Swapping side chains in a nanobody against a sigma factor domain

The target is an RNA polymerase sigma factor 70 region 4 type 2 domain-containing protein from Bacillota.

Target sequence: MVKGVRKQDFWVYDTYPCSKFSISVESIKVIIENEILYQALDMLSGKRLEIILLSYFVELTDKEIGKIMSIPKSSVQYNRNVALQQMRKMMEEYTKE

Starting nanobody binder, numbered sequentially like the target: QVQLQESGGGLVMTGGSLRLSCAVSGRTDSNYAMAWFRQAPGKEREFVSGMNGAGDRTYSADSVKDRFTISRDKTKNTVYLQMNSLKPEDTAVYYCAAGYGAPGFLDRPGYRKTYWGQGTQVTVSS

Computed backbone of the complex, before any changes:
């Protein structure tokens, strides 16, 4: 199981924004400073949330994620794509007039 | 499109329990978060408890943690709020809400559409 949480962008070194959101699944904890991104991540199932955090915040490959989660690489790829689609749909709702 | 109707409110003594129900009808997106908010007279509306869109995580305000439990009956499209160990400060109109996003954020202004019930009064007396 992957441990640890990466800091956000390097601009976080100077100050944290007033709004900080923690999201966790399994042993992964990430601080999200974008409210819309936090909400998009929170709607995901635990399985898909874990895949997204490992892929984009821990920066593991689908193969590596598959080993950690004991599922085929193809299942990782499928669930990552579905998760991104769900997140995109939700984030687009915030931009409607 | 989506309609929410609360029920189960009423008068109860301090230390008592109530179960609120929120019936969801119309077209529902399986990704909608569900939440309970409450508003007491002269106070701002506040988050009470909620469930993420996937339905596998729940959240509660610190003031009601360990006393209130949110749950869902998928077969009836109904969300419940079990309220135990009620206190006079729990007196409020309780609202059910549904929409995209995190449950604690459903009352925020923005472009997303949040659906609200009409509210149900809960009164806790000494």
């Amino acid at each position: 199981m992957v441990k640890g949480v990466r800091k956000q962008d390097f601009w976080v070194y100077d100050t944290y924004p007033c709004s900080k959101f923690s999201i966790s699944v399994e042993s992964i904890k990430v601080i999200i400073e974008n409210e819309i991104l936090y909400q998009a991540l929170d709607m995901l199932s635990g399985k898909r949330l874990e895949i997204i955090l490992l892929s984009y915040f821990v920066e593991l490959t689908d193969k590596e994620i598959g080993k950690i989660m004991s599922i085929p690489k193809s299942s990782v790829q499928y669930n990552r794509n579905v998760a991104l689609q769900q997140m995109r749909k939700m984030m687009e709702e915030y931009t409607k007039e | 499109q989506v309609q929410l109707q609360e029920s189960g409110g009423g008068l109860v003594m301090t230390g008592g329990s109530l179960r609120l129900s929120c019936a969801v009808s119309g077209r529902t997106d399986s990704n909608y978060a569900m939440a309970w908010f409450r508003q007491a007279p002269g106070k701002e509306r506040e988050f009470v408890s909620g469930m993420n869109g996937a339905g596998d995580r729940t959240y509660s305000a610190d003031s009601v943690k360990d006393r209130f439990t949110i749950s869902r009956d998928k077969t009836k499209n109904t969300v419940y709020l079990q309220m135990n160990s009620l206190k006079p400060e729990d007196t409020a109109v309780y609202y059910c809400a549904a929409g995209y996003g995190a449950p604690g954020f459903l009352d925020r202004p923005g472009y997303r559409k949040t659906y609200w019930g009409q509210g149900t009064q809960v009164t806790v007396s000494s």

All structures and binding effects here are predicted by computation, and none has been measured in a laboratory.

The first design is G101S + F105L, both in the binder's CDR3 loop. As I read the prediction, it is a large loss for binding. Originally, binder G101 grazes target Q39 and M90, while binder F105 lies against target F21, E35, Y38 and Q39. The variant cannot be placed reliably. Leucine may cover that patch less well than a flat ring, or serine may crowd the loop. The starting design remains the running best.

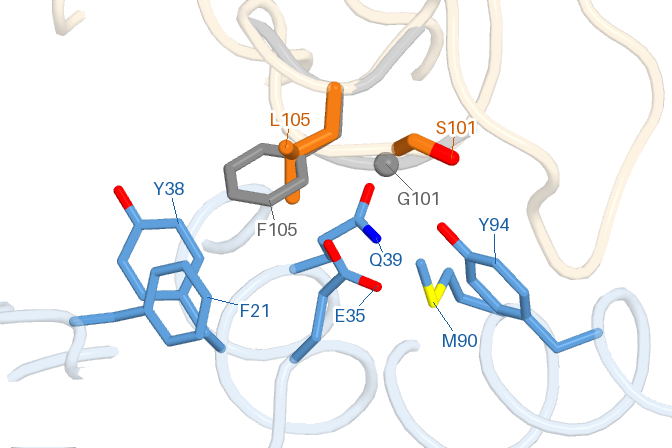
G101S + F105L overlaid on the earlier pose near target F21, E35, Y38 and Q39, with old side chains gray, new ones orange and target residues blue. These views use one predicted model apiece and draw its polar contacts as dashes; only those that persist from model to model count as bonds in the text.

Next comes G110N + Y111E, also in CDR3. The predicted change in binding is an increase. Binder G110 has no consistent contact, whereas N110 brushes target Y94, and binder E111 leans on Y94 as the tyrosine did. Position 111 thus seems not to need a ring, although such similar contacts do not explain the gain. Both swaps enter the running best.

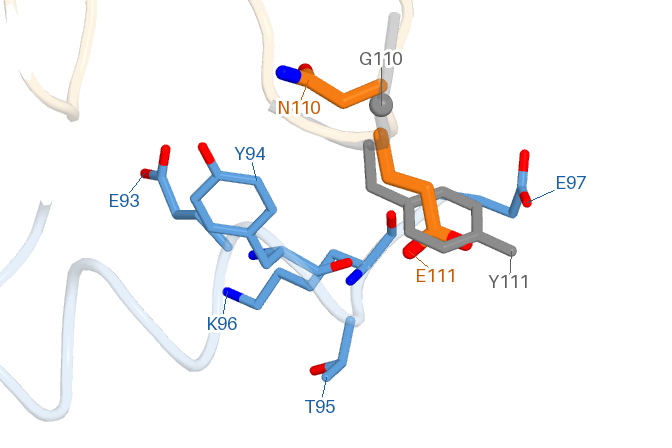
G110N + Y111E near target E93, Y94 and K96.

With N52A + G53V in CDR2 and Y100Q in CDR3, predicted engagement of the target wanes sharply. In the running best, binder N52 hydrogen-bonds to the backbone of target D42 and L44, and binder G53 skims target M43. Binder Y100 hydrogen-bonds to target K89 and rests on M90 and E93. No dependable pose emerges for the variant. Losing an amide, adding bulk at a glycine and removing a ring could each hurt, and none is kept.

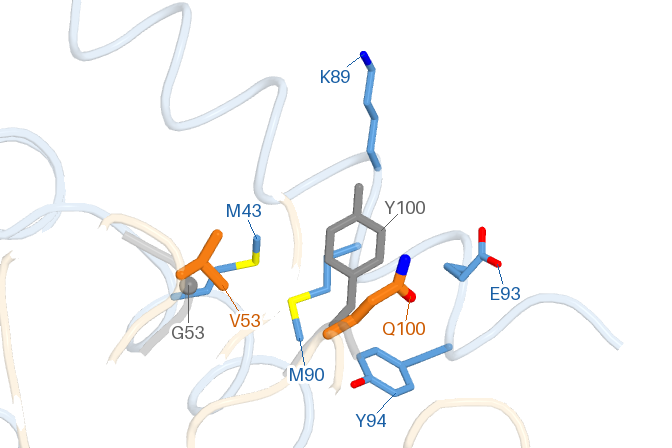
G53V and Y100Q near target M43, K89, M90 and E93.

In summary, the CDR3 pair G104R + R112P is a predicted setback. Binder R104 meets and hydrogen-bonds to target Y38, where glycine had no lasting contact. Binder P112 sits against target E93 and Y94 but cannot make the old arginine's hydrogen bonds to Q39 and Y94. The trade may be unfavorable in this version of the loop, and the running best stands.

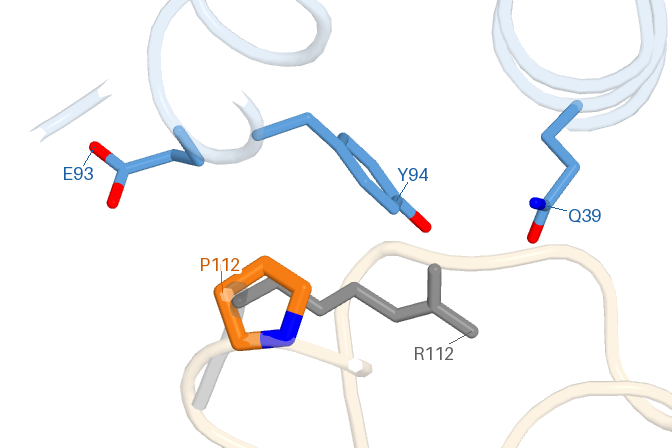
R112P beside target Q39, E93 and Y94.

Carrying F105Y + N110V in CDR3, the binder is expected to attach less firmly. Binder Y105 still touches target F21, E35 and Q39 but loses the phenylalanine's contact with Y38. Binder V110 gives up asparagine's light touch on target Y94. The added hydroxyl may seat the ring differently, though valine could equally be responsible. We keep neither swap.

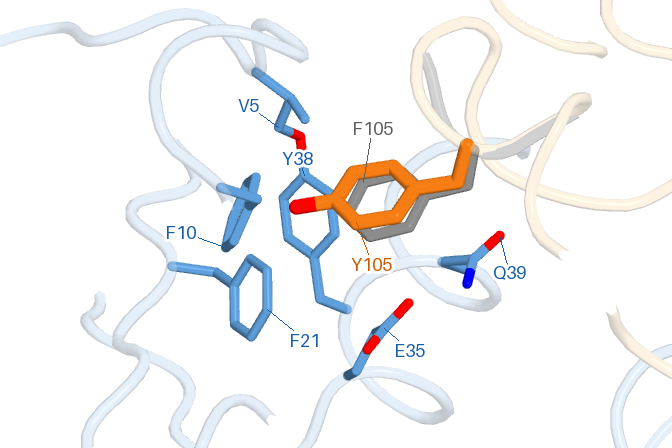
F105Y near target F21, E35, Y38 and Q39, with the old binder overlaid on the new pose.

Introducing A54I in CDR2 + Y100N in CDR3 greatly decreases predicted affinity. Binder A54 normally nestles against target S45 and shares a backbone-to-backbone hydrogen bond with M43. Such a close approach may leave little room for isoleucine, while asparagine is probably too short to span target K89, M90 and E93 as binder Y100 does. The modelled complex is too uncertain to show new contacts, and both swaps are dropped.

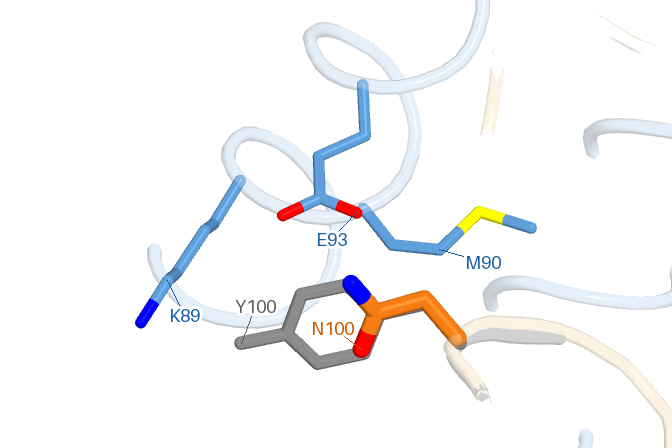
Y100N overlaid on the earlier pose near target K89, M90 and E93.

To my eye, the prediction for A54N in CDR2 + F105T in CDR3 is a heavy loss for binding. No trustworthy arrangement is found. Asparagine enlarges the small binder residue beside target M43 and S45, and threonine offers far less nonpolar surface than phenylalanine to the patch around target F21 and Y38. Either could account for the result, so the running best is unchanged.

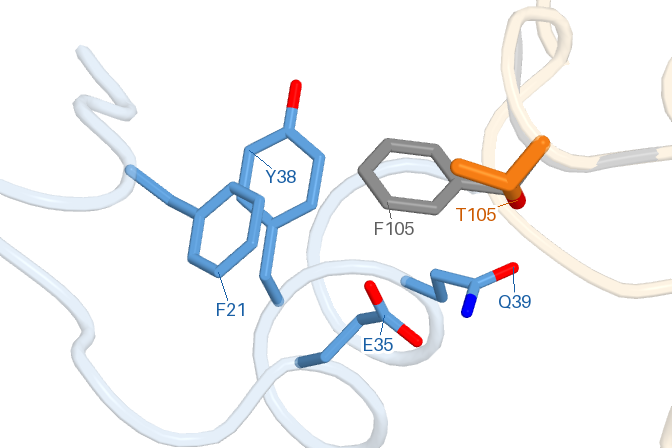
F105T overlaid on the earlier pose near target F21, E35, Y38 and Q39.

For N31S in CDR1 + F105I in CDR3, the computed change in binding is a decrease. Binder S31 loses asparagine's faint contact with target Q86. Binder I105 reaches the same target residues as phenylalanine, yet nearby binder A102 no longer touches target Q39 or bonds to it through its backbone. A branched side chain may fill the patch while disturbing its neighbors. The pair is set aside.

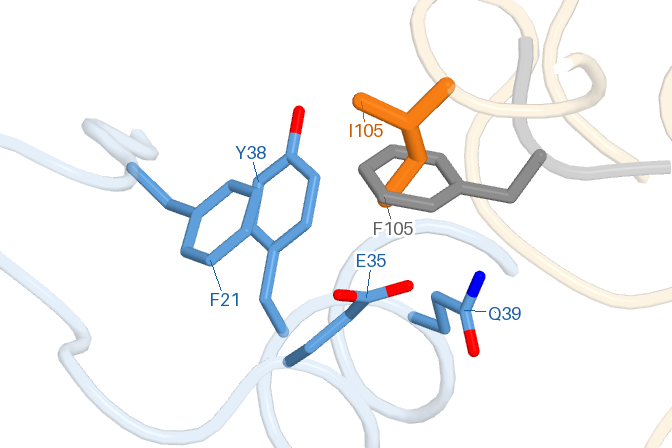
F105I among target F21, E35, Y38 and Q39.

Modelled engagement falls steeply with Y59Q in CDR2 + R112V in CDR3. Binder Y59 had been touching and hydrogen-bonding to target D42, and binder R112 bonding to target Q39 and Y94. The variant has no credible placement. Changing polar contacts in both loops at once may be too much, but this does not show that either original residue is indispensable. Neither swap is retained.

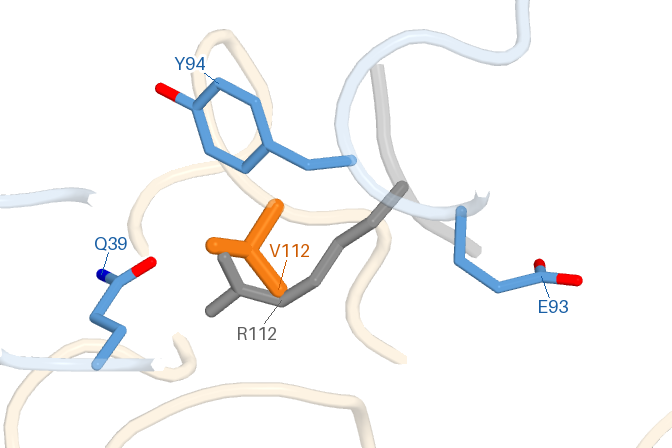
R112V near target Q39, E93 and Y94.

The predicted verdict on G104R + E111G + R112P, all in CDR3, is an improvement. Binder R104 only brushes target F21 and Y38, binder G111 keeps just a trace of glutamate's contact with Y94, and binder P112 trades arginine's hydrogen bonds for a seat against E93 and Y94. Recall that G104R + R112P alone was a predicted setback, so E111G makes the difference in this combination. Perhaps a flexible glycine lets the loop accommodate the rigid proline, or removes a charge unwelcome near target E93. All three join the running best.

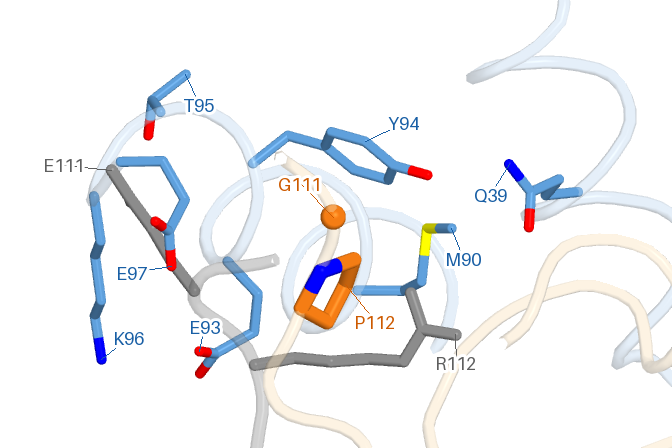
E111G and R112P near target M90, E93 and Y94.

With Y59N in CDR2 + A102S in CDR3, the binder is predicted to hold on more firmly. Binder N59 lets go of target D42 and merely skims Y38. Binder S102 stays against target Q39 and D42, giving up alanine's Y38 contact and backbone bond to Q39 but hydrogen-bonding to D42. A hydroxyl suits a carboxylate, so serine may take over the tyrosine's job.

The pose also shifts. Binder R57 gains contact with target G46, and binder P112 with target M90, while binder N52 leaves target D42 and binder A54 loses its backbone bond to target M43. We cannot credit one swap alone, and both go into the running best.

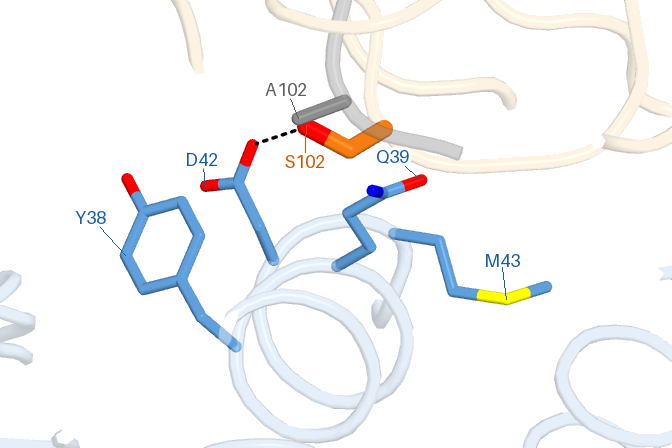
A102S beside target Y38, Q39 and D42.

Putting Y100I + G101R into CDR3 lowers computed affinity by a wide margin. In the shifted pose, binder Y100 rests on target M43, K89 and M90 and hydrogen-bonds to the backbone of Q86, while binder G101 grazes the methionines. The variant's position is unresolved. Isoleucine lacks tyrosine's reach and hydroxyl, and a long, charged arginine seems a poor match for that nonpolar spot. The running best keeps Y100 and G101.

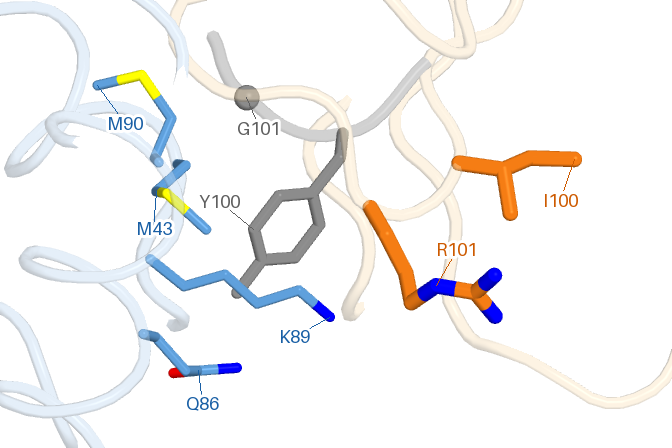
Y100I + G101R overlaid on the earlier pose near target M43, Q86, K89 and M90.

As I see it, N31D in CDR1 is a predicted gain for binding. Binder N31 has by now no regular contact, and D31 lightly touches target Q86. The swap is isolated, so the credit is its own, but so faint a contact explains little. Attraction to nearby positive charge, such as target K89, is one untested possibility. D31 becomes part of the running best.

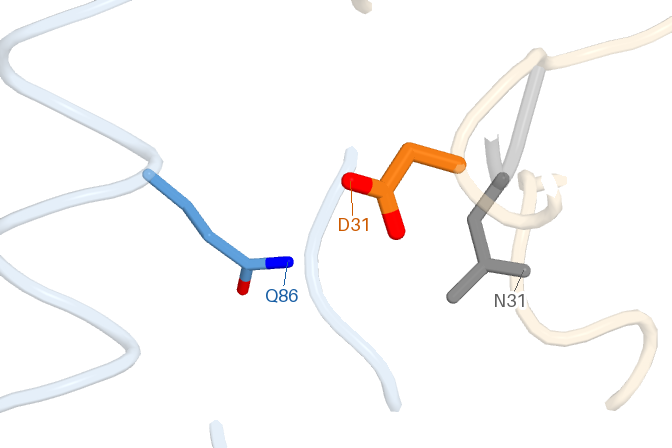
N31D near target Q86.

The expected change in binding for R57Q in CDR2 + R104H + R108Y in CDR3 is a large decrease. Binder R57 forms a salt bridge with target D42, hydrogen-bonds to the backbone of D42 and L44, and lies along G46 and L49. Binder R108 pairs with target E35, whereas binder R104 has only glancing contacts. No convincing pose remains, plausibly because both acids lose their positive partners. These swaps are discarded.

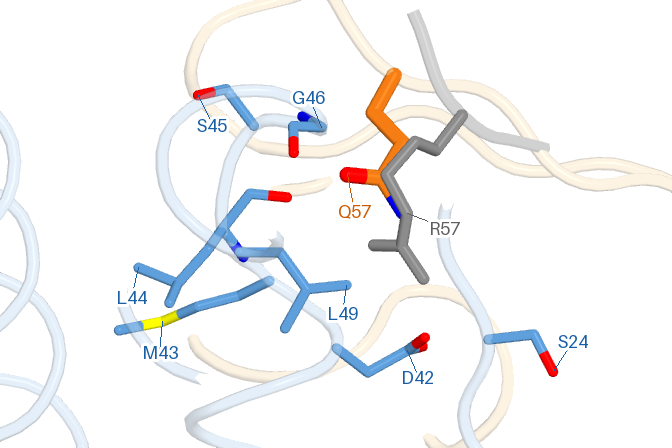
R57Q near target D42, L44, G46 and L49.

Under S102N + P112K in CDR3, predicted engagement weakens greatly. Binder S102 had fitted against target Q39 and D42, and binder P112 against target M90, E93 and Y94. The variant cannot be positioned with any assurance. Asparagine may be too large for the serine's place, and lysine, though it could pair with E93, lacks proline's compact ring and backbone restraint. The running best stays.

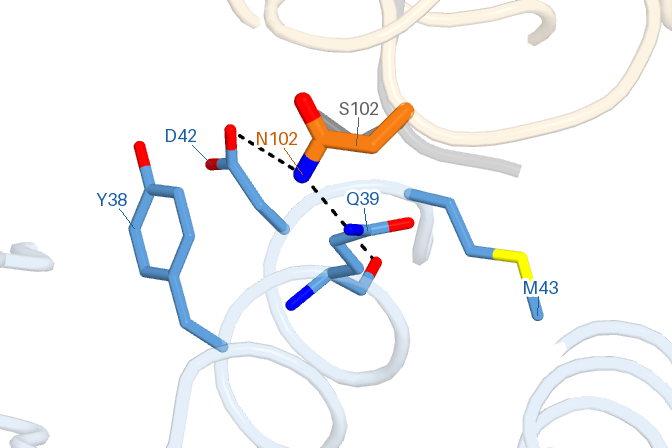
S102N near target Y38, Q39, D42 and M43.

Taken together, F105I + R108S in CDR3 is a major predicted setback. Binder I105 preserves phenylalanine's contacts, and binder S108 hydrogen-bonds to target E35 in place of the salt bridge. Binder S102 even gains contact with target Y38 and a backbone bond to Q39. A longer contact list evidently need not mean a better design. A neutral hydroxyl probably replaces the charge pair poorly, and isoleucine may add to the cost. Neither is adopted.

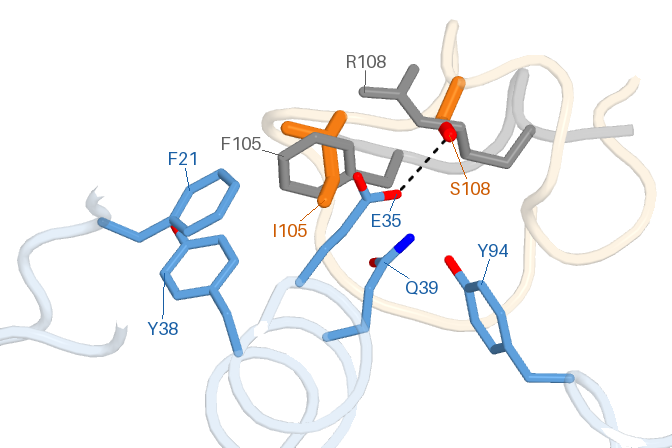
F105I + R108S near target F21, E35, Y38 and Q39.

Bearing R104H + R108G in CDR3, the binder is expected to attach much less firmly. Neither new residue keeps a stable contact, so the salt bridge to target E35 disappears. Elsewhere, binder Y100 trades target M43 for E93, binder R57 leaves target L49, and binder N110 leaves target Y94. Since binder R104 touched so lightly, losing R108 is the likelier cause, though it is not isolated. Both arginines stay in the running best.

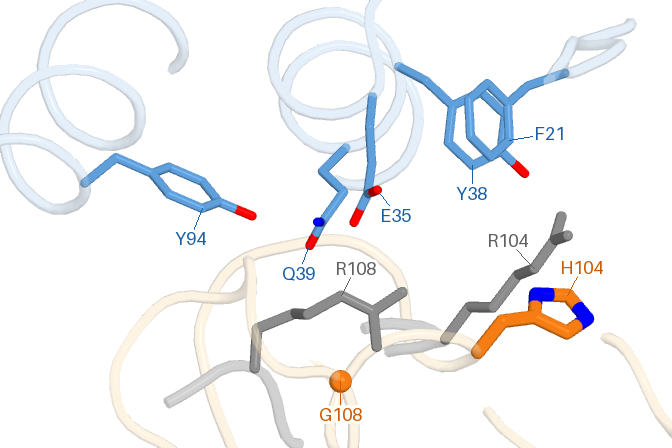
R104H + R108G near target F21, E35 and Y38.

Introducing S102A + P112R, which restores the original residues at these CDR3 positions, sharply reduces predicted affinity. Binder A102 still touches target Q39 and D42 but cannot supply serine's hydrogen bond. Binder R112 gains a salt bridge with target E93 while losing proline's contacts with M90 and Y94. With binder Y59 gone, the serine's bond to D42 may matter more, and the new charge pair does not rescue the design. We keep S102 and P112.

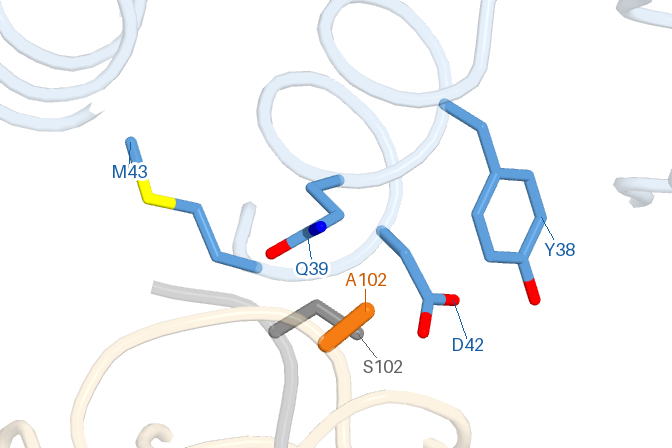
S102A beside target Q39 and D42.

My reading of R57N in CDR2 is a large predicted loss for binding. Binder N57 makes no persistent contact, so arginine's salt bridge to target D42, its backbone hydrogen bonds and its contacts with G46 and L49 all vanish. This single swap shows that R57 matters in the model, presumably because it combines length, positive charge and hydrogen-bond donors. The running best retains it.

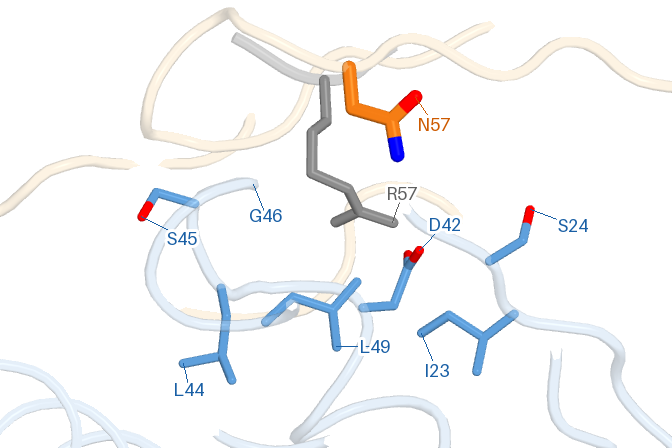
R57N near target D42, L44, G46 and L49.

The overall best is the design reached with N31D. Relative to the start, it carries N31D + Y59N + A102S + G104R + G110N + Y111G + R112P. Its predicted binding is far better, and its interface is modelled with confidence.

Final sequence: QVQLQESGGGLVMTGGSLRLSCAVSGRTDSDYAMAWFRQAPGKEREFVSGMNGAGDRTNSADSVKDRFTISRDKTKNTVYLQMNSLKPEDTAVYYCAAGYGSPRFLDRPNGPKTYWGQGTQVTVSS

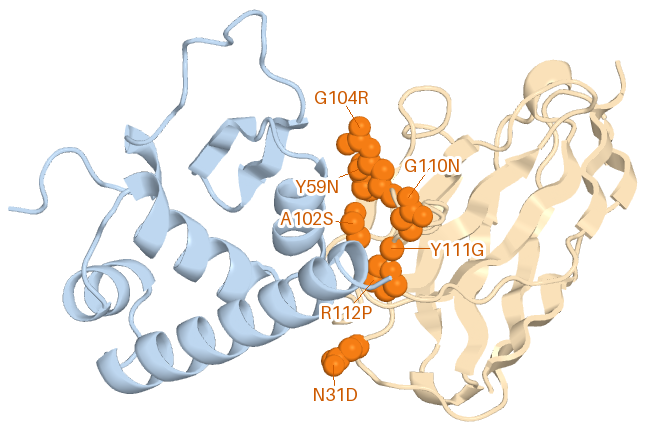
The whole final complex, with the target pale blue, the binder pale orange and side chains that differ from the start as orange spheres.

What does this target want? The predictions favor positive partners for its acids: binder R57 for target D42, which has the most direct evidence, and binder R108 for target E35. They favor aromatic rings over its partly nonpolar helical surfaces, with binder F105 against target F21 and Y38, and binder Y100 against target M43, K89 and M90. Every design that replaces either ring fares worse, although always alongside other swaps.

The predictions also favor compact residues where the chains come close. Binder S102 offers a hydroxyl to target D42, while binder N52, A54 and D56 follow the target from L44 to G46 with backbone-directed hydrogen bonds and close contact. Around target M90, E93 and Y94, the preferred binder stretch is N110, G111 and P112, with the glycine apparently helping the proline fit. An aspartate at binder position 31 helps at the edge.

The predictions argue against shortening or neutralizing binder R57 and R108, replacing the rings and, more tentatively, adding bulk at binder positions 53, 54 and 101 or going beyond serine's size at 102. They also caution against judging a swap by its new contacts alone, since its effect can depend on the rest of the loop.